How does a small protein grip a surface where greasy leucines, prolines and a tryptophan lie beside charged arginines? That was the problem posed by our target, an SRPBCC family protein from Actinomycetes. All the structures and binding effects here came from computation, and none from the bench.

Here is the target: MLTVEVTETFPCTPDELLDFVMDVERYALVDRKLHPVLWTRREGDRLEFAFRPRLVGLPAPKTVARARLTPGRRIDIELAPPPANRLTKLASDFDASFVCTPVEGGTRLVRTLNFRFRPPLRWLAEPLMRRPLTADVREEVRLAKEYIQRQKRSA

And here is the starting minibinder, 93 residues long: SEETVRRFREFVEILRQMVKVAKEEQPEPDDLDFIKFVRAWFDFVGANIIKHLVEPNGGGNLSPEEKKVIEDYKKVKKEFEEFAEKVEKKANQ

Every swap was made in the binder, on the running best, which at first was this starting design.

Trial 1 combined Phe11Tyr in helix 1 with Phe37Pro in helix 2. Phe11 had touched target Pro120, Leu121, Trp123 and Leu124, and Phe37 target Ala60, Pro61 and Leu87. The predicted binding outlook was strongly negative. Tyr11 hydrogen-bonded to the target's Pro120 backbone but lost Trp123, while Pro37 lost Leu87. Proline may have disrupted the helix, though neither swap was tested alone.

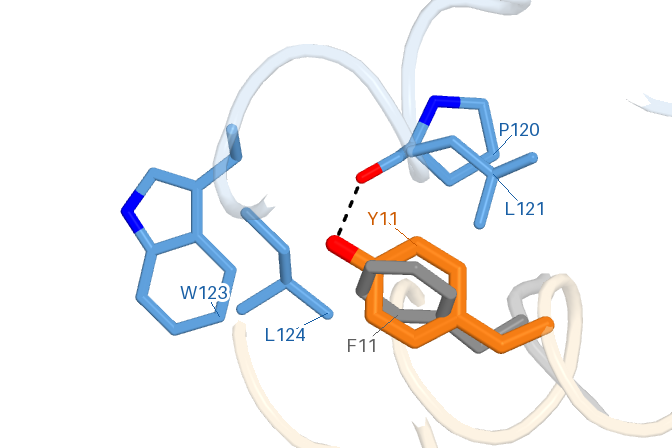
Phe11Tyr, with the old side chain gray, the new one orange, and target Pro120, Leu121, Trp123 and Leu124 blue. Here and below, any dashes link polar atoms that lie close in one sampled model; the text counts only contacts that most of the models share.

Trial 2 paired Glu25Val with His52Phe. Glu25, in helix 1, had formed a salt bridge with target Arg86, and His52, in helix 2, had rested against target Trp123. Relative to the running best, the pair weakened the modelled association. Phe52 kept its partner while Val25 had none, so the lost charge pairing was a plausible cause.

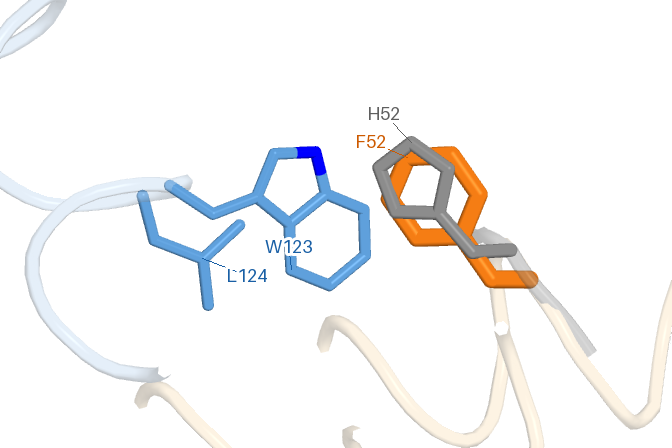
His52Phe beside target Trp123 and Leu124.

Trial 3 brought Asp31Leu and Asn48Glu. Asp31, in a loop, had grazed target Arg52 and Lys62, and Asn48, in helix 2, had met target Leu124. This variant was predicted to be a far weaker binder than the running best. It could not be placed reliably on the target, so no contacts explained the result.

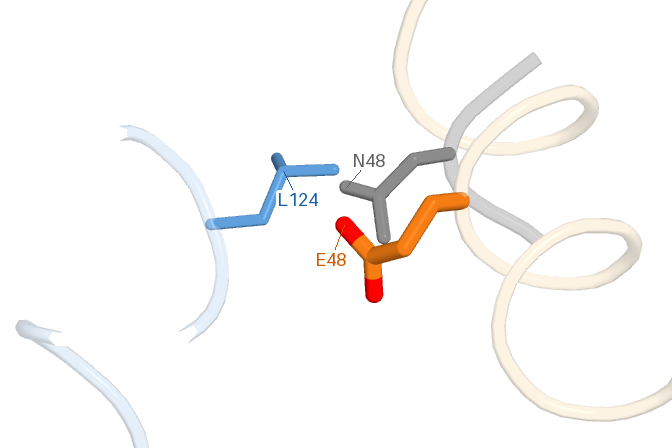
Asn48Glu with target Leu124.

Trial 4 made Glu25Gln alone, replacing that partner of target Arg86. In this binder, the swap reduced predicted binding. Gln25 only brushed target Leu87. Glutamine has roughly glutamate's shape without its charge, which suggested that the charge mattered here.

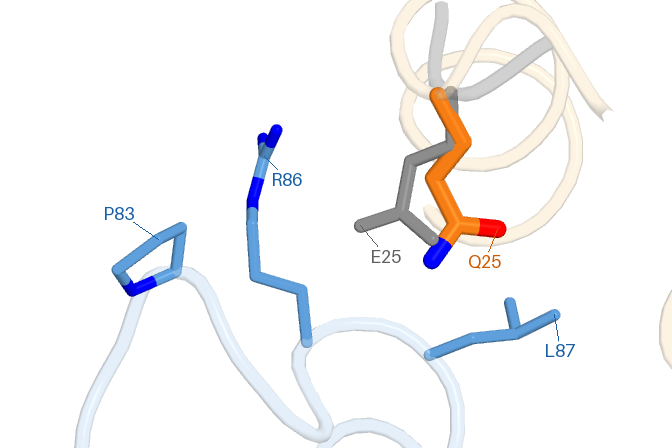
Glu25Gln near target Pro83, Arg86 and Leu87.

Trial 5 joined Asp31Trp with Phe44Leu. Asp31 had skirted target Arg52 and Lys62, while Phe44, in helix 2, had lain against target Leu124 and Leu128. In the predictions, this looked like a much worse binder than the running best. Leu44 kept those partners, but Trp31 found no stable contact. Losing an acid near positive charges may have hurt.

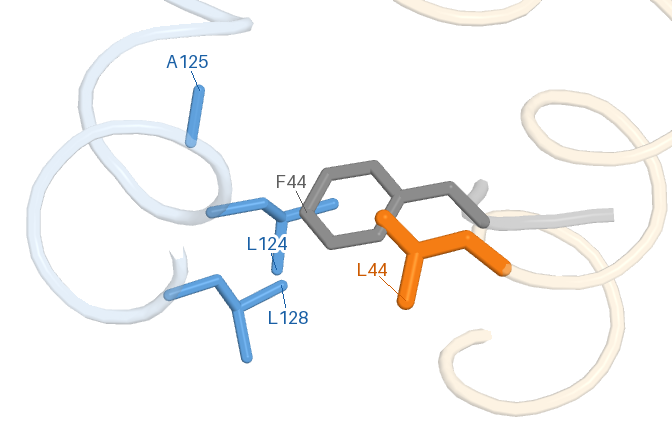
Phe44Leu beside target Leu124, Ala125 and Leu128.

Trial 6 took Phe44Leu by itself, at the position facing target Leu124 and Leu128. The computed binding outlook was positive, and this became the running best. The partners were unchanged, so perhaps leucine simply fitted them better. The comparison also pointed to Asp31Trp as the liability in trial 5.

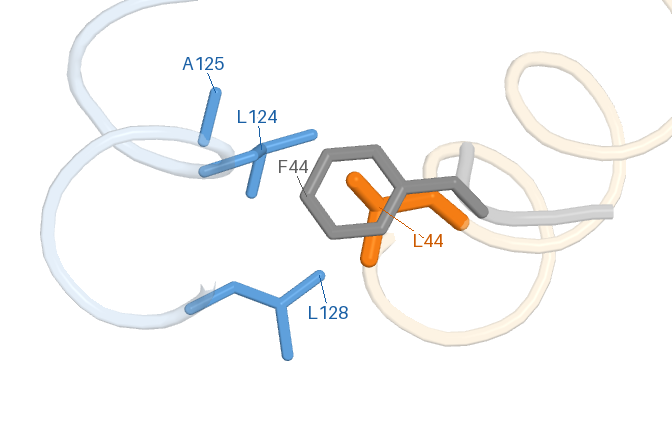
Phe44Leu with target Leu124, Ala125 and Leu128.

Trial 7 tried Gln17Arg in helix 1 and Asp33Glu in helix 2. Gln17 had touched target Leu90, while Asp33 by now only skimmed target Arg52 and the loop from Pro59 to Pro61. Relative to the running best, the pair greatly weakened the predicted association. Arg17 kept target Leu90 and Glu33 formed a salt bridge with target Arg54, but binder Met18 and Val38 lost target Leu87. The new bridge may have come at the expense of nonpolar packing.

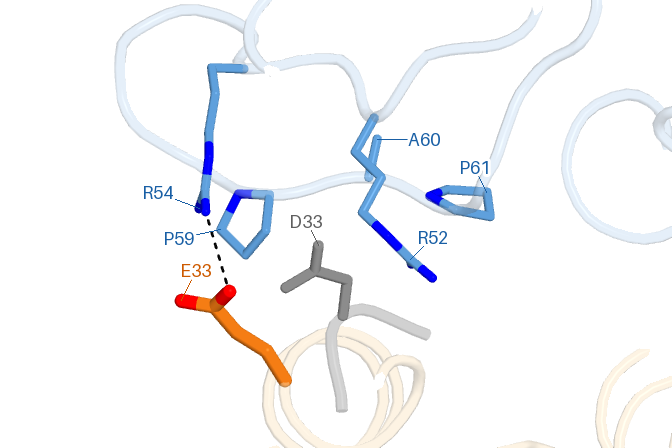
Asp33Glu near target Arg52, Arg54, Pro59, Ala60 and Pro61.

Trial 8 made Asp33Ser and Phe34Pro, early in helix 2. Asp33 had skimmed that same loop, and Phe34 target Pro61 and Leu87. The variant was computed to be a stronger binder than the running best, and replaced it. Both new residues made only light contact. Binder Phe37 gained target Thr88, while Glu25 lost its salt bridge, evidently dispensable in this setting. Proline often suits a helix's first turn and may have helped seat it, although the credit belonged to the pair.

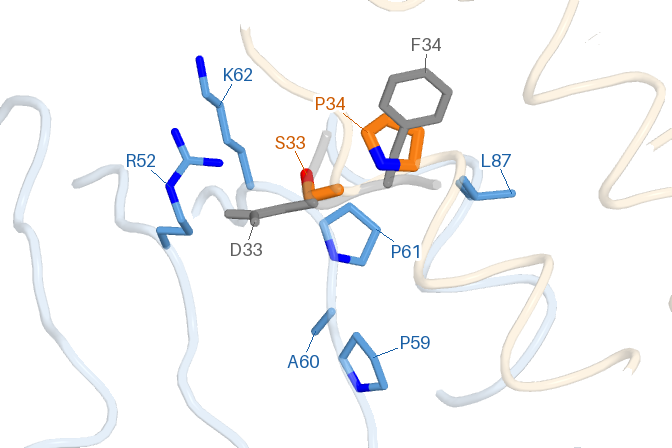
Asp33Ser and Phe34Pro near target Ala60, Pro61, Lys62 and Leu87.

Trial 9 put Phe11Asp and Ile14Glu into helix 1. Both old residues had met target Pro120 and Leu121, with Phe11 also reaching Leu124 and Ile14 reaching Arg118. In this binder, the swaps reduced expected binding. Asp11 hydrogen-bonded to target Trp123, and Glu14 formed a salt bridge with target Arg118, which lost its hydrogen bond to binder Gln17. Stripping water from acids beside a greasy patch probably cost more than the new bonds repaid.

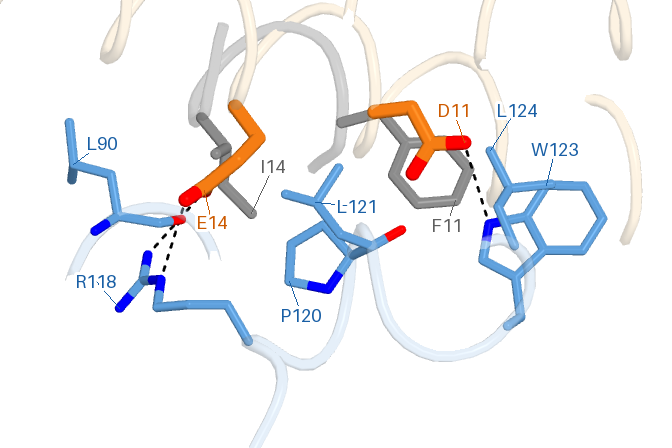
Ile14Glu and Phe11Asp near target Arg118, Pro120, Leu121 and Trp123.

Trial 10 combined Phe11Ala with Ala22Val, also in helix 1. Phe11 had covered target Pro120, Leu121 and Leu124, while Ala22 had scarcely reached target Leu87. As modelled, this looked like a better binder than the running best, and it was carried forward. Ala11 kept only faint contact and Gln17 lost its hydrogen bond, but Val22 settled against target Leu87. Valine's added nonpolar bulk may have helped, though neither swap was isolated.

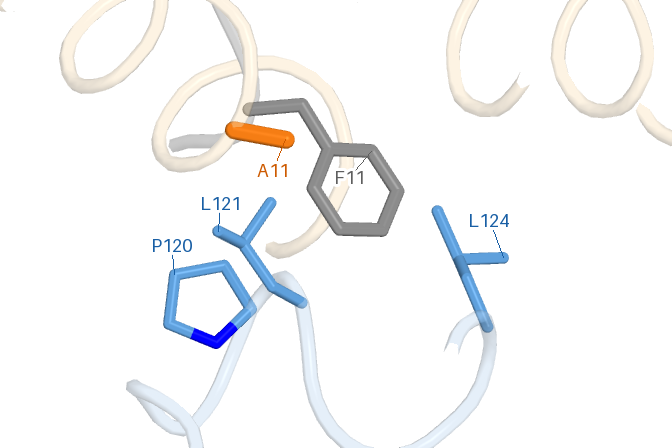
Phe11Ala beside target Pro120, Leu121 and Leu124.

Trial 11 made Phe37Trp and Trp41Ile in helix 2. Phe37 had spanned the target's Pro59 loop, Leu87 and Thr88, and Trp41 had touched target Ala91, Phe117, Leu121 and Ala125. The predicted binding outlook was neutral, so the running best stayed. Ile41 made little contact, whereas Trp37 extended to target Leu58 and Ala91. The larger ring perhaps compensated for its smaller neighbour.

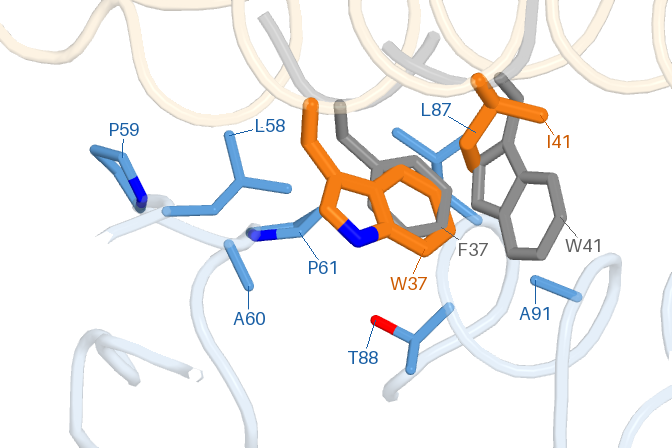
Phe37Trp and Trp41Ile near target Leu58, Pro61, Leu87 and Ala91.

Trial 12 replaced the same rings, with the same original contacts, through Phe37Leu and Trp41Glu. Relative to the running best, this weakened the computed association. The binder shifted, with Leu37 holding only target Pro61 and Leu87, and Glu41 lying against target Pro120 and Leu121, which binder Ile14 lost. Less bulk and a charge on nonpolar surface were likely reasons.

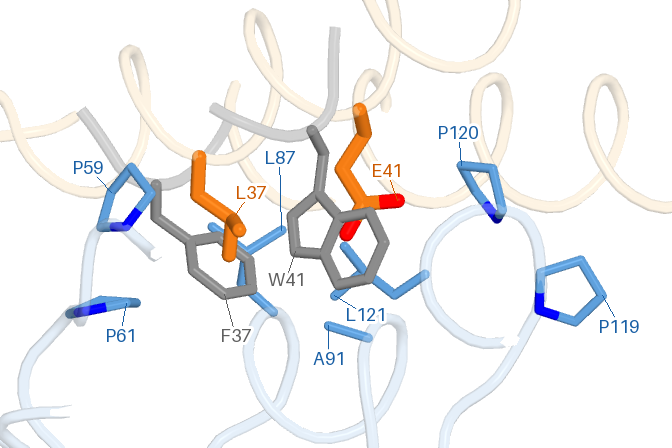
Phe37Leu and Trp41Glu near target Pro61, Leu87, Pro120 and Leu121.

Trial 13 was Ile49Leu, at a helix 2 position with no lasting target contact. The variant was predicted to bind no differently from the running best and was not kept. Leu49 also stayed clear of the target, which presumably explained the tie.

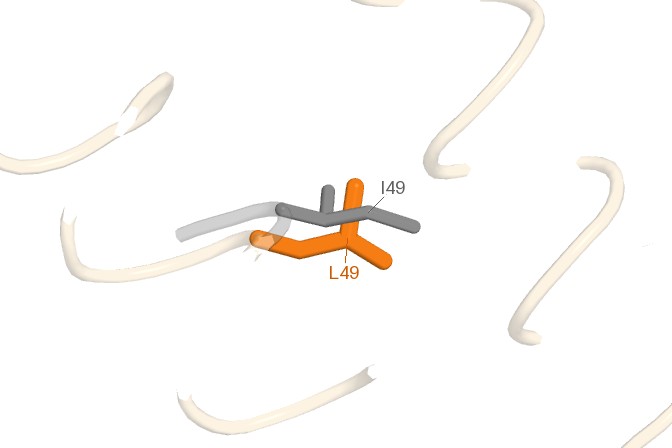
Ile49Leu, with no target residue close enough to draw.

Trial 14 paired Trp41Met with Asn48Val. Trp41 had reached from target Ala91 across to Phe117, Leu121 and Ala125, and Asn48 had touched target Leu124. In this binder, the pair reduced modelled binding. Val48 added target Trp123, but Met41 made no lasting contact, binder Leu44 lost its leucine partners, and Phe37 lost target Thr88. The broad tryptophan ring may have supported the packing around it.

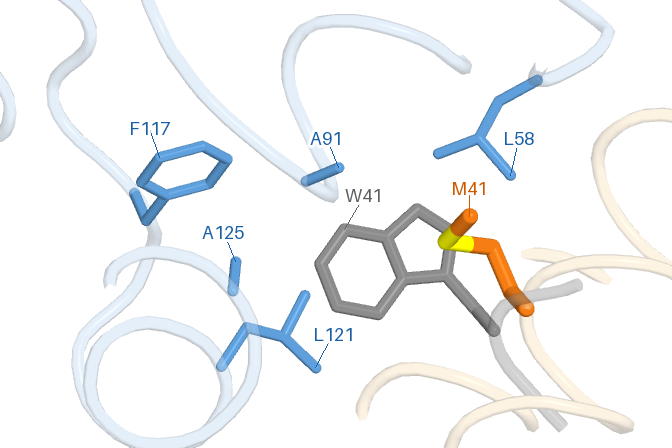
Trp41Met near target Ala91, Phe117, Leu121 and Ala125.

Trial 15 was Arg7Tyr in helix 1, where arginine had leaned on target Trp123. By prediction, it looked like neither a better nor a worse binder than the running best, which stayed. Tyr7 met target Pro120 instead, while binder Ser33 gained a hydrogen bond to the target's Ala60 backbone and binder Ala40 lost target Pro59. It seemed an even trade.

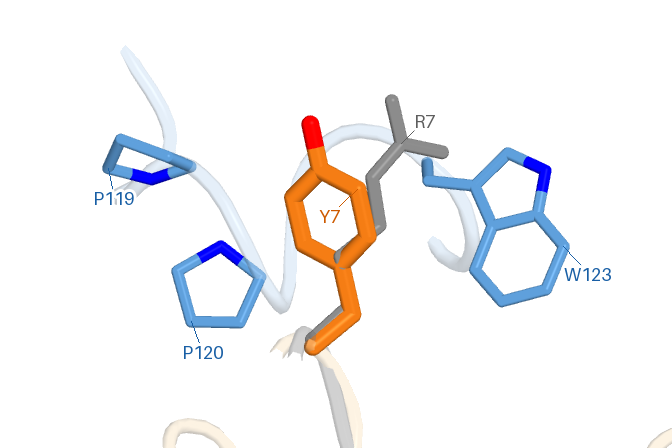
Arg7Tyr beside target Pro119, Pro120 and Trp123.

Trial 16 made Phe8Asn and Glu24Asp in helix 1. Phe8 had touched target Trp123, and Glu24 had formed a salt bridge with target Arg86. The computed binding outlook was neutral, and neither swap was kept. Asp24 preserved the bridge, while Asn8 and binder His52 lost target Trp123, and binder Leu44 lost target Leu124. The tryptophan contacts may have contributed little.

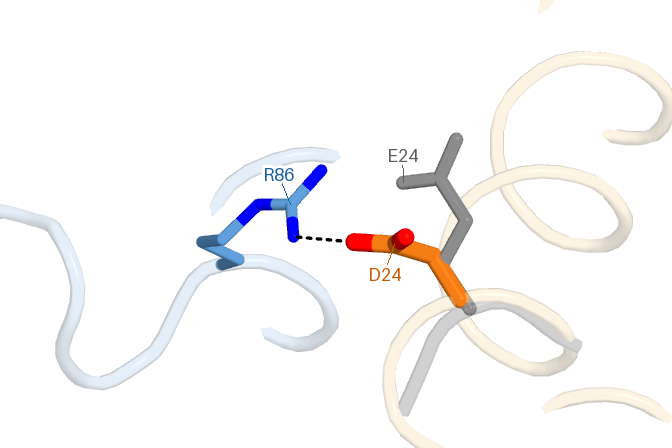
Glu24Asp beside target Arg86.

Trial 17 combined Ala11Ser with Val38Ile. Ala11 had grazed target Pro120 and Leu121, and Val38, in helix 2, had touched target Leu87. In expected binding, this variant was no different from the running best and was set aside. Ser11 hydrogen-bonded to the target's Pro120 backbone, and Ile38 kept target Leu87, but binder Val22 lost it. Gain and loss may have cancelled.

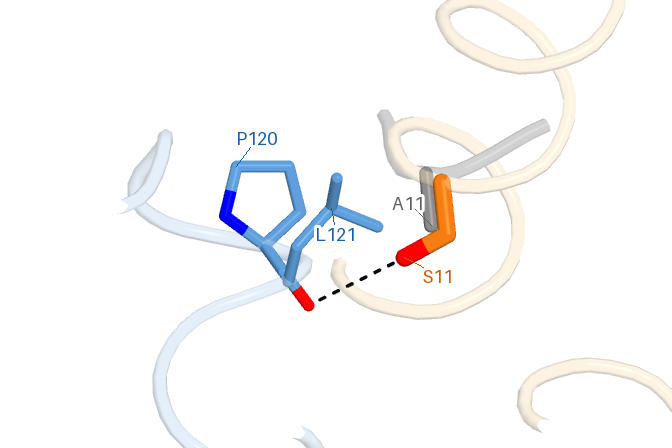
Ala11Ser beside target Pro120 and Leu121.

The overall best, then, came from trial 10, carrying Phe11Ala, Ala22Val, Asp33Ser, Phe34Pro and Phe44Leu. It was predicted to bind far better than the start, with a confidently modelled interface.

Here is its sequence: SEETVRRFREAVEILRQMVKVVKEEQPEPDDLSPIKFVRAWFDLVGANIIKHLVEPNGGGNLSPEEKKVIEDYKKVKKEFEEFAEKVEKKANQ

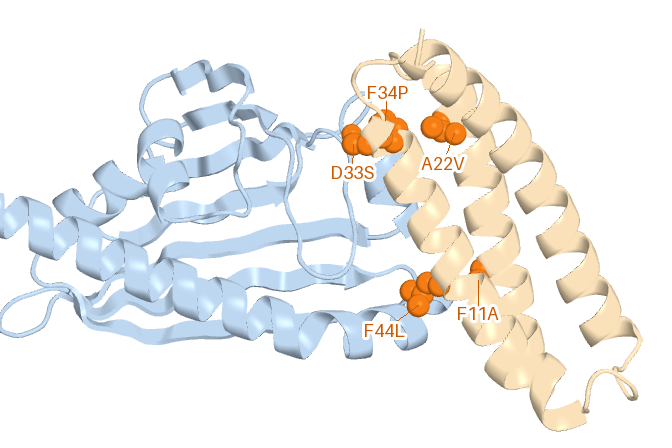
The final complex, with the target pale blue, the binder pale orange, and side chains that differ from the start as orange spheres.

So what does this target want? The predictions favored a nonpolar centre, with binder Met18, Val21, Val22 and Val38 around target Leu87, Ile14 against target Pro120 and Leu121, and leucine rather than phenylalanine at 44, facing target Leu124 and Leu128. They favored aromatic bulk in helix 2, supplied by Phe37 and Trp41 or about equally by Trp37 with Ile41. At the rim, the favored design placed acids at binder positions 24 and 31, opposite target Arg86 and Arg52, along with a small residue at 11 and the Ser33 and Pro34 pair. Binder positions 7, 8 and 49 tolerated the swaps tried.

As for what to avoid, the clearest predicted penalties were for tryptophan at binder position 31 and for neutralizing Glu25 while it held its salt bridge. Paired swaps also argued against proline at 37, acids at 11, 14, 41 or 48, and shrinking Trp41 without compensation. New salt bridges were not enough to improve predicted binding when nonpolar packing was lost alongside them.